Designing a minibinder against a YcgL domain protein

The target was GH975_05280, a YcgL domain-containing protein from Gammaproteobacteria, and the sequence used may represent just one domain of it. The starting design was a minibinder of 94 residues.

Target sequence: MKHLIQVFKSANKDEMYLYVEKSDGLKRVPDALMERFGKATSVMLLPLTDQRKLARADATEVLKQIDAQGFYLQMPPAKDDVMDETAKLYEEYCSKFDQDPELGGQSA

Starting binder sequence: SISFRVRRLSPDRVRVEVRDADGRVALTVRMEREGDSYLIDMEFSGYRRLSREERARVLRRLSRRLARRALKRRGGPPFSRKDFMQLMVNVLQQ

Co-folded model of the target and the binder:
Amino acid sequence: MKHLIQVFKSANKDEMYLYVEKSDGLKRVPDALMERFGKATSVMLLPLTDQRKLARADATEVLKQIDAQGFYLQMPPAKDDVMDETAKLYEEYCSKFDQDPELGGQSA
Amino acid sequence: SISFRVRRLSPDRVRVEVRDADGRVALTVRMEREGDSYLIDMEFSGYRRLSREERARVLRRLSRRLARRALKRRGGPPFSRKDFMQLMVNVLQQ
Repeated sequence: MKHLIQVFKSANKDEMYLYVEKSDGLKRVPDALMERFGKATSVMLLPLTDQRKLARADATEVLKQIDAQGFYLQMPPAKDDVMDETAKLYEEYCSKFDQDPELGGQSA
Repeated sequence: SISFRVRRLSPDRVRVEVRDADGRVALTVRMEREGDSYLIDMEFSGYRRLSREERARVLRRLSRRLARRALKRRGGPPFSRKDFMQLMVNVLQQ
């Protein structure tokens, strides 16, 4: 079965995103959270399949939380003065998060 | 080395095919405009065959190419290049 994940950007917090099942939308997100999140702007729709073991570990966690509670909240990166350089650091390789070296192929 | 093939299927639809050094498809990405957002469908057919360094290059180049197309839409998107790039990094991850 293919899942369709909708990703929203926050109006109140830069780089804060909500991931939900599109069919549920935001209705499983607590009102208190929506108040802090502000106006939600849809940025992406991500079709994902049940065979998502090929996805990142983070993608697996996203789907688990959406299944369990109806949403996944991605917080912005660290608030240090490494703004603007975050994407570049990430492109060079994993660093602080000690991500699994076999990111796309855990079973490989 | 890895190669990228981009097909523009319409003003609102693009397909990117990433092949490994042996010419086998490793990743196919389709992006289609859906109102004010973008449907991004990914097929990881041979992504495991790519090295860590190759995956990083794929993430960087693919994200830039898709962001460029998303940002050239009529009227502009309701989100910034920074938001789009950050989401691509978060979603594709190494």

The site centred on a target strand running from Ser42 to Pro47, together with nearby Lys9, Glu15, Tyr17 and Gln74. The binder's fourth strand paired with that strand through backbone hydrogen bonds, while its second helix lay against the neighbouring side chains. All structures and outcomes here were computed by structure prediction, and no binding was measured. Each variant was made from the template, meaning the best design so far, and compared with it.

L39R/Q86R changed the binder's Leu39, which packed on target Leu45 and Pro47 from the fourth strand, and Gln86, which lay on target Tyr17 from the second helix. Following these substitutions, the target was predicted to be bound far more weakly. No reliable pose emerged, so neither arginine could be singled out as the cause.

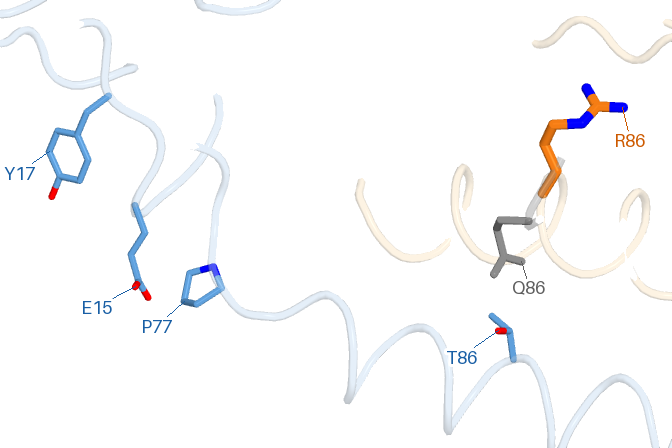
Q86R near target Glu15, Tyr17 and Pro77, with the old side chain gray, the new one orange and target residues blue. These views use one predicted model apiece and draw its polar contacts as dashes; a bond that most other predictions lack is treated as absent in the text.

L39E/Q93N altered the same leucine along with binder Gln93, a loop residue that hydrogen-bonded to target Arg56 and Asp58. This variant was expected to show much weaker binding than the template. The complex had no dependable arrangement, leaving no new contacts to explain the loss.

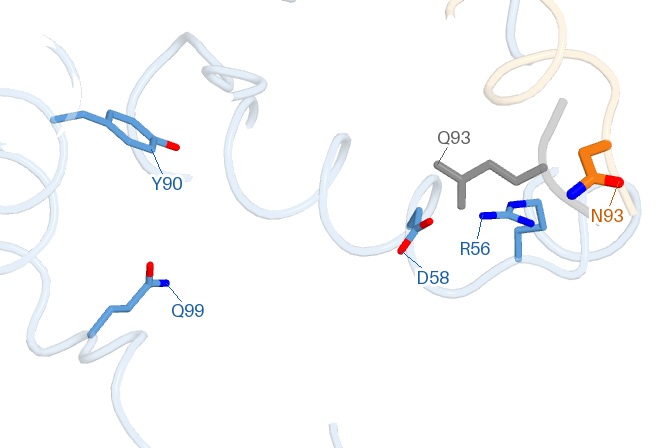
Q93N near target Arg56 and Asp58.

S37T/I40V/Q86R combined the helix substitution with changes in the strand, where binder Ser37 touched target Ser42 and Val43, and Ile40 packed on target Met44 and paired with the Leu45 backbone. As modelled, the combination was a non-event for binding, and the template stayed. In a shifted pose, Thr37 hydrogen-bonded to the target backbone, Val40 kept the pairing, and Arg86 formed a salt bridge with target Glu15. Arginine at 86 could evidently be accommodated.

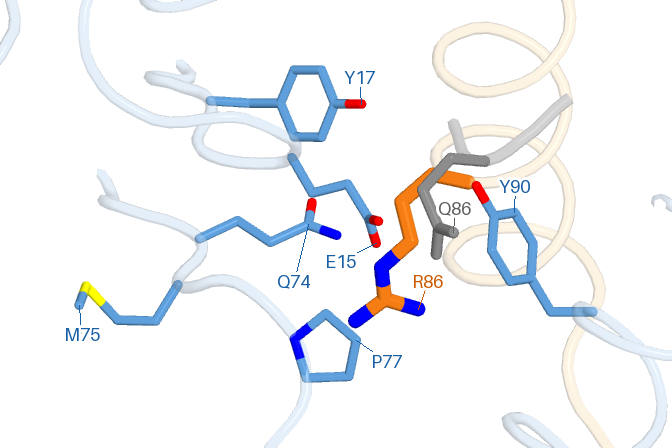
Q86R beside target Glu15, Tyr17, Pro77 and Tyr90.

S1G/V89L/N90F replaced the binder's Ser1, which had no steady contact, Val89, which touched target Tyr90, and Asn90, which hydrogen-bonded to target Gln74. Once these were introduced, the predicted interaction weakened sharply. No trustworthy pose was found. Phenylalanine cannot make asparagine's side-chain hydrogen bonds, a possible cause that this variant did not isolate.

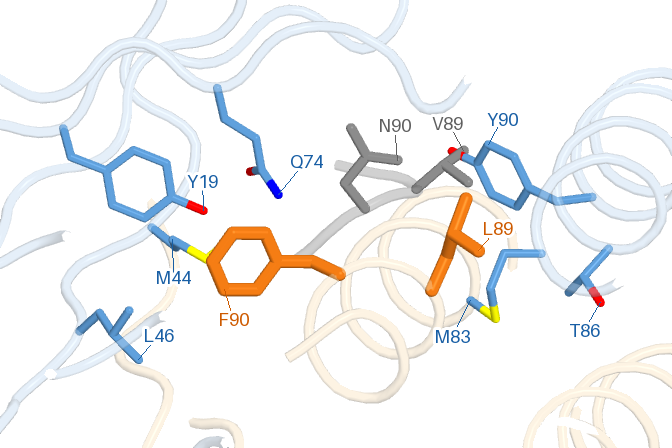
N90F and V89L near target Tyr19, Gln74 and Tyr90.

P78E/Q86R/Q94N paired the substitution over target Tyr17 with changes to binder Pro78, which rested on target Thr41, and Gln94, which made a backbone hydrogen bond with target Arg56. When binding was assessed, the variant was predicted to bind more strongly, and it became the template. Arg86 packed on target Tyr17 and Pro77, formed a salt bridge with Glu15 and made a backbone hydrogen bond with Gln74. Glu78 had no steady partner, and Asn94 touched target Ala57. A long, positive side chain plausibly suited an aromatic ring beside an acid, but the credit belonged to the whole set. The pose also moved, changing some contacts elsewhere.

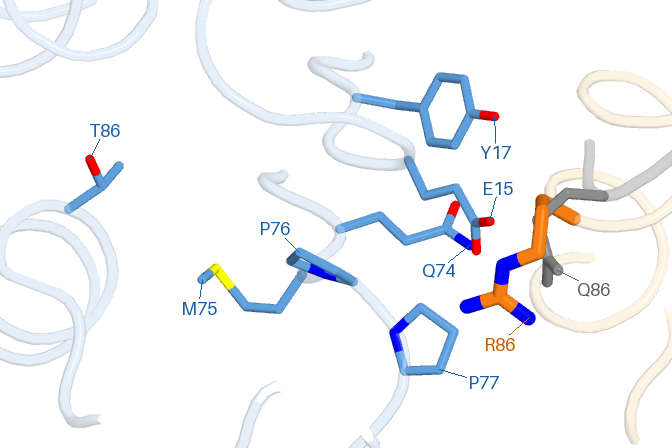
Q86R among target Glu15, Tyr17, Gln74 and Pro77.

N90F was then made alone, at a binder asparagine that now hydrogen-bonded to target Tyr19 and Tyr72. For this substitution, the prediction was much looser binding. Phe90 packed on both tyrosines, Val62 and Gln74 of the target, but the hydrogen bonds were gone and the pose shifted. Added packing apparently could not replace a polar match to the tyrosine hydroxyls.

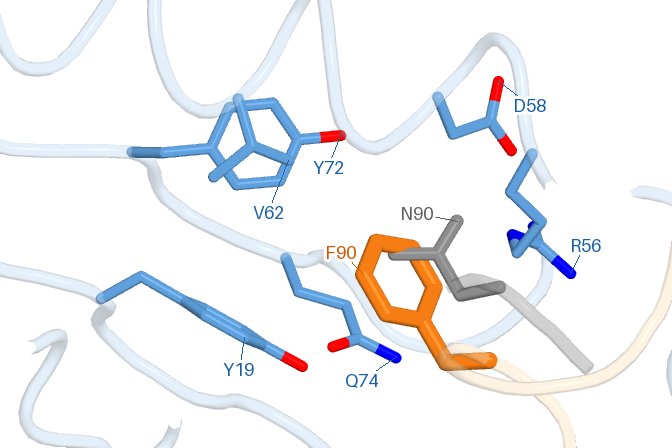
N90F among target Tyr19, Val62, Tyr72 and Gln74.

F44M/R48K changed a binder loop in which Phe44 lay on target Arg56 and Arg48 hydrogen-bonded to the backbone of target Leu54. Following these substitutions, the target was predicted to be bound about as well as before, and the template was kept. Met44 of the binder only grazed target Arg52, and Lys48 had no lasting contact. The old loop contacts may have mattered little, or small gains elsewhere may have offset them.

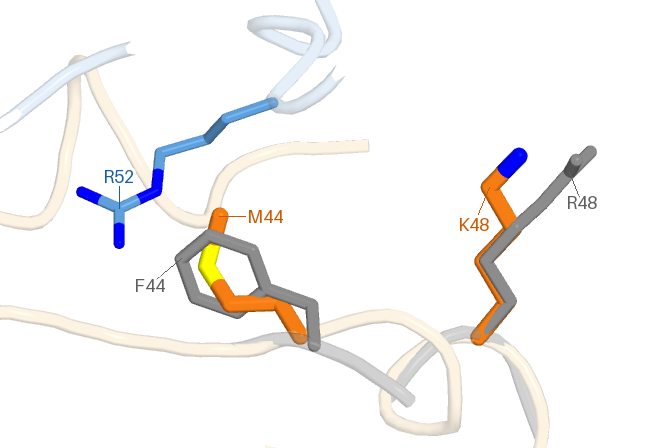
F44M and R48K with target Arg52.

L39R/F44Y/Q93L replaced binder Leu39 on target Leu45 and Pro47, Phe44 on target Arg56, and Gln93, by now only brushing target Asp58. The variant was expected to bind more weakly than the template. Arg39 kept Pro47 but lost Leu45, Tyr44 lay on target Ala55, and Leu93 made a backbone hydrogen bond with Arg56. A large charged group may have fitted poorly on the nonpolar patch, though the other substitutions could have contributed.

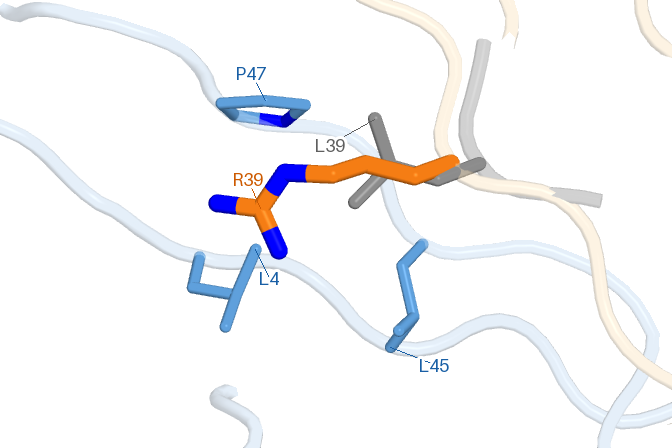
L39R near target Leu4, Leu45 and Pro47.

L39N changed only the binder leucine covering target Leu45 and Pro47. By the prediction, it was a large loss for binding. No convincing pose remained. Asparagine puts a polar amide near nonpolar surface and tends to be a poor strand former, and either property might have unsettled the paired strands.

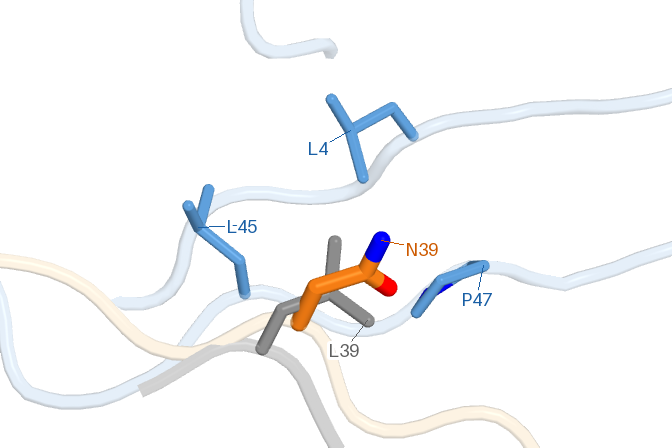
L39N near target Leu4, Leu45 and Pro47.

S37T/R64L altered binder Ser37, which touched target Val43, and Arg64, in the first helix and without a steady target contact. Once both were introduced, the modelled interaction weakened. Thr37 hydrogen-bonded to target Ser42 and packed along the strand as far as Leu45, while Leu64 found no partner. Binder Glu34 lost its contact with Leu45, but the contacts gave no clear explanation.

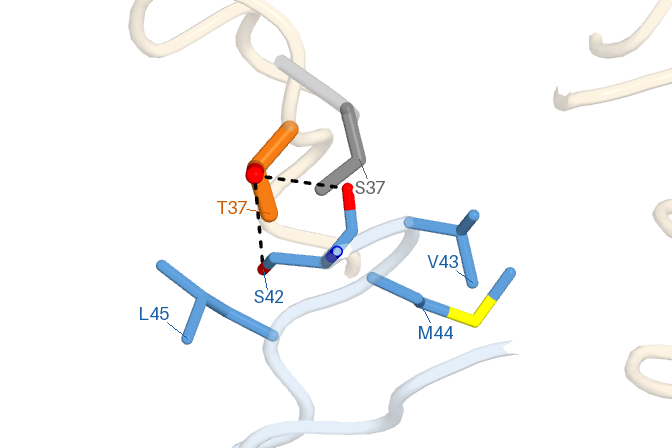
S37T along target Ser42, Val43, Met44 and Leu45.

S37T/L39R/I40V changed binder strand residues that lay on target Val43, on Leu45 and Pro47, and on Met44, respectively. In the computed comparison, this variant bound less strongly than the template. Thr37 touched target Met44 and Leu45, and Val40 kept the contacts of isoleucine. Binder Arg39 and Glu34 both came off Leu45, so altered packing over that leucine may have contributed.

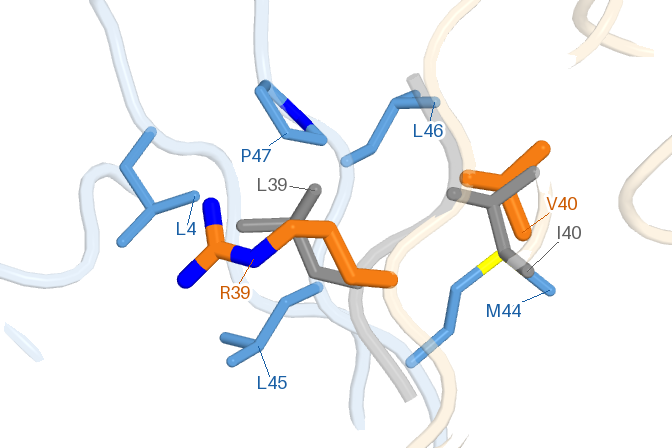
I40V and L39R beside target Met44, Leu45 and Pro47.

I40V/L71V shortened binder Ile40, which packed on target Met44, and Leu71, a loop residue with no steady target contact. For this pair, looser binding was predicted. Val40 retained both its packing and its backbone pairing, and Val71 stayed off the target. The shifted pose brought binder Asp83 near the like-charged target Asp14, but the cause remained uncertain.

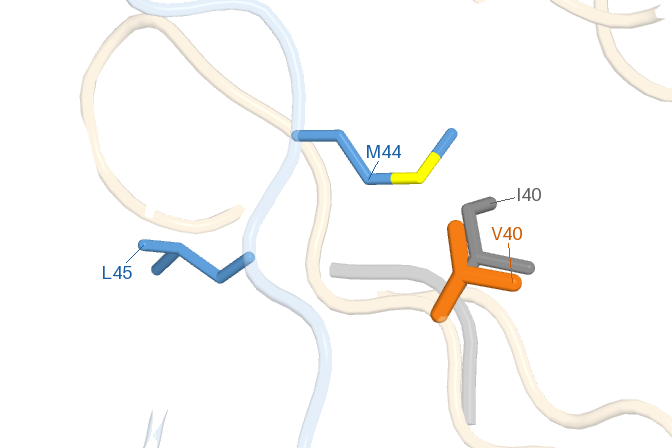
I40V beside target Met44 and Leu45.

E43A/F79R/L87E replaced binder Glu43, which had no steady contact, Phe79, which skimmed target Met44, and Leu87, which sat against target Val7, Tyr17, Tyr19 and Met44. Following these substitutions, the target was predicted to be bound far more weakly. No reliable pose was obtained. Burying a carboxylate in that largely nonpolar pocket would be costly, which made Glu87 a likely but unproven cause.

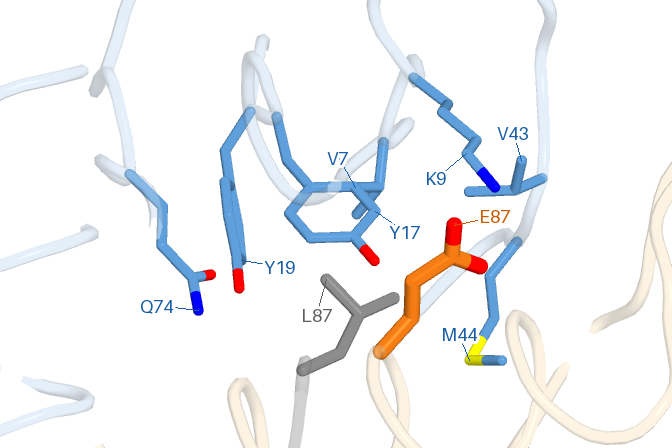
L87E near target Val7, Tyr17, Tyr19 and Met44.

V89L/V91I enlarged two valines in the binder's second helix, Val89, which grazed target Asp58, and Val91, which sat loosely among target Tyr19, Leu46, Leu48, Arg56 and Ala59. The variant was expected to show stronger binding, and it became the template. Ile91 packed on Tyr19, Leu89 had no steady contact, and binder Ser37 gained a hydrogen bond to target Ser42. The extra carbon at 91 may have filled a gap, although leucine at 89 could also have helped by favoring the helix.

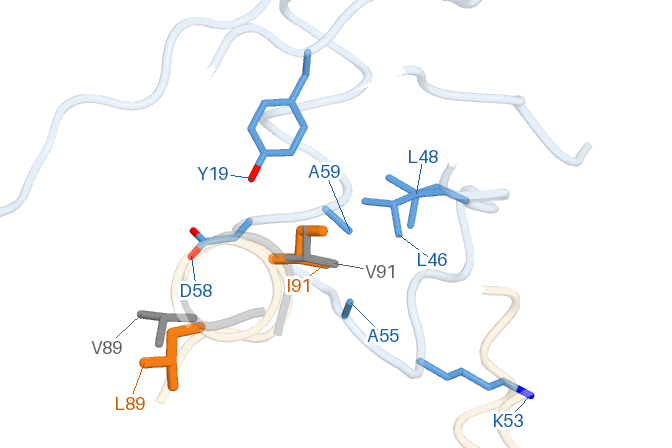
V91I and V89L near target Tyr19, Leu46, Asp58 and Ala59.

L39R/I40V revisited the binder residues lying on target Leu45, Pro47 and Met44. As modelled, it was a large loss for binding. Both new side chains kept the old partners, so the local contacts did not explain the result. The pose moved, however, and binder Ile91 left target Tyr19 while Ser37 lost its hydrogen bond to target Ser42. Changes in the strand may thus have been felt across the interface.

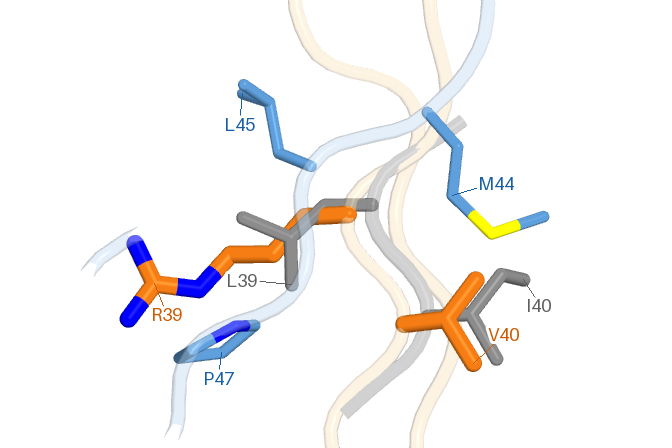
I40V and L39R beside target Met44, Leu45 and Pro47.

L87V shortened the binder leucine set against target Val7, Tyr17, Tyr19 and Met44. Once it was introduced, the predicted interaction strengthened, and this variant became the template. Val87 packed on Tyr19 and Met44 but no longer reached Val7 or Tyr17. Since nothing else was substituted, the gain belonged to valine, perhaps because a smaller nonpolar side chain let the helix settle more comfortably.

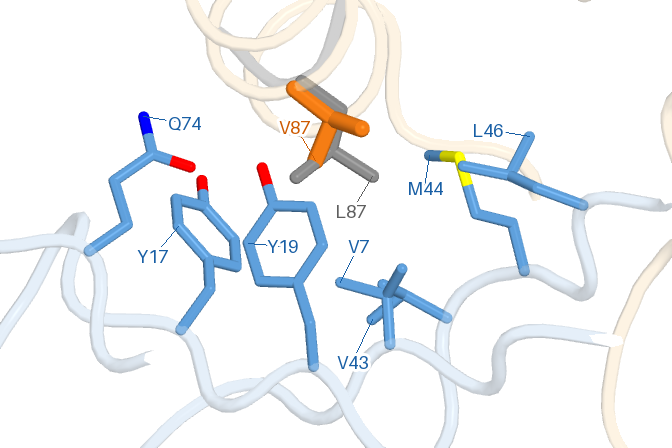
L87V among target Val7, Tyr17, Tyr19 and Met44.

D83L replaced a helix aspartate of the binder that formed a salt bridge with target Lys9 and a hydrogen bond with target Tyr17. When binding was assessed, the variant was predicted to bind far less strongly. Leu83 packed on target Tyr17, Val43 and Met44 but could make neither polar interaction. Binder Lys82 also lost its salt bridge to target Asp14. The aspartate probably anchored the helix in a way that nonpolar packing could not.

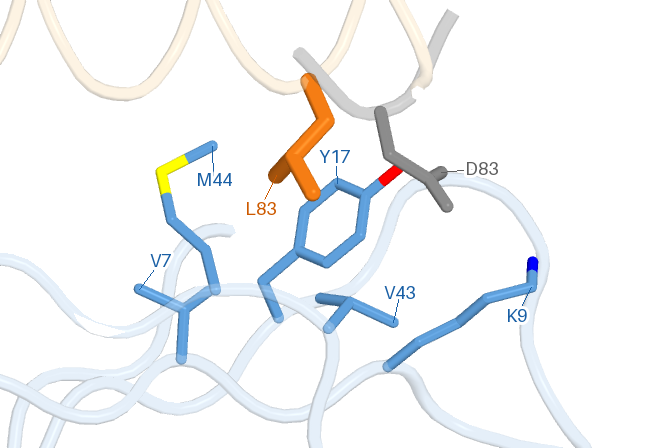
D83L among target Lys9, Tyr17, Val43 and Met44.

L39S put a small polar residue in place of the binder leucine on target Leu45 and Pro47. For this substitution, predicted binding was about the same, and the template stayed. Ser39 made only glancing contact with either residue, so leucine's packing was dispensable in this template. Serine may have been small enough to avoid the problems of larger polar side chains, although asparagine had been tried in an earlier template.

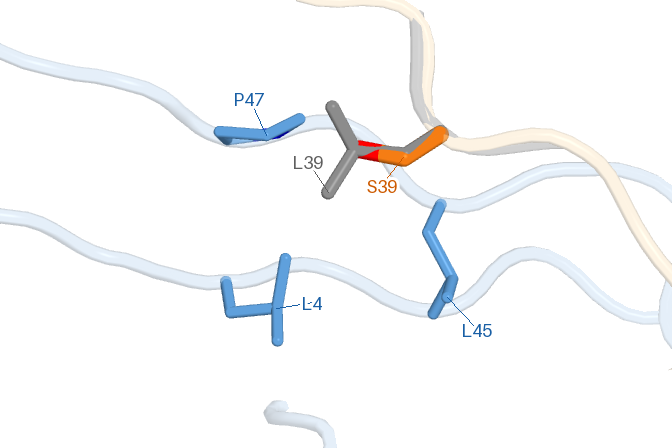
L39S near target Leu4, Leu45 and Pro47.

The best design overall carried P78E/Q86R/L87V/V89L/V91I/Q94N. It was predicted to bind far better than the starting design, with a confidently modelled interface.

Final binder sequence: SISFRVRRLSPDRVRVEVRDADGRVALTVRMEREGDSYLIDMEFSGYRRLSREERARVLRRLSRRLARRALKRRGGPEFSRKDFMRVMLNILQN

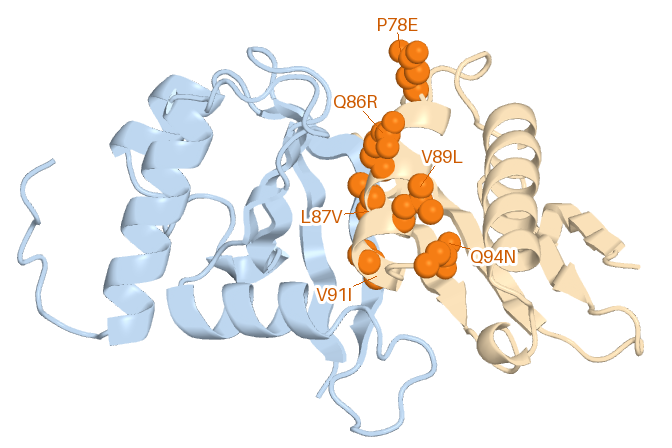
The final complex, with the target pale blue, the binder pale orange and side chains that differ from the start shown as orange spheres.

Taken together, the predictions favored a binder that paired a strand with the target's edge, through the backbones of binder Tyr38 and Ile40 and target Leu45. Leucine or serine served at binder position 39, whereas asparagine fared badly, as did every combination containing arginine or glutamate there. Ser37 and Ile40 stayed, since no variant containing threonine or valine at those respective positions brought a gain.

On the second helix, the predictions favored an acid at 83 for target Lys9 and Tyr17, and a hydrogen-bonding amide at 90 for target Tyr19 and Tyr72. Between them, position 87 did best with a compact nonpolar side chain against target Tyr19 and Met44. Arginine at 86, reaching target Glu15, and isoleucine at 91, on target Tyr19, were favored as parts of combinations. The clearest thing to avoid was exchanging the polar anchors at 83 and 90 for hydrophobic residues, and a charge at 87 was also suspect. Touching more of this target did not reliably improve predicted binding, while matching each side chain's size and polarity to its surroundings appeared to matter more.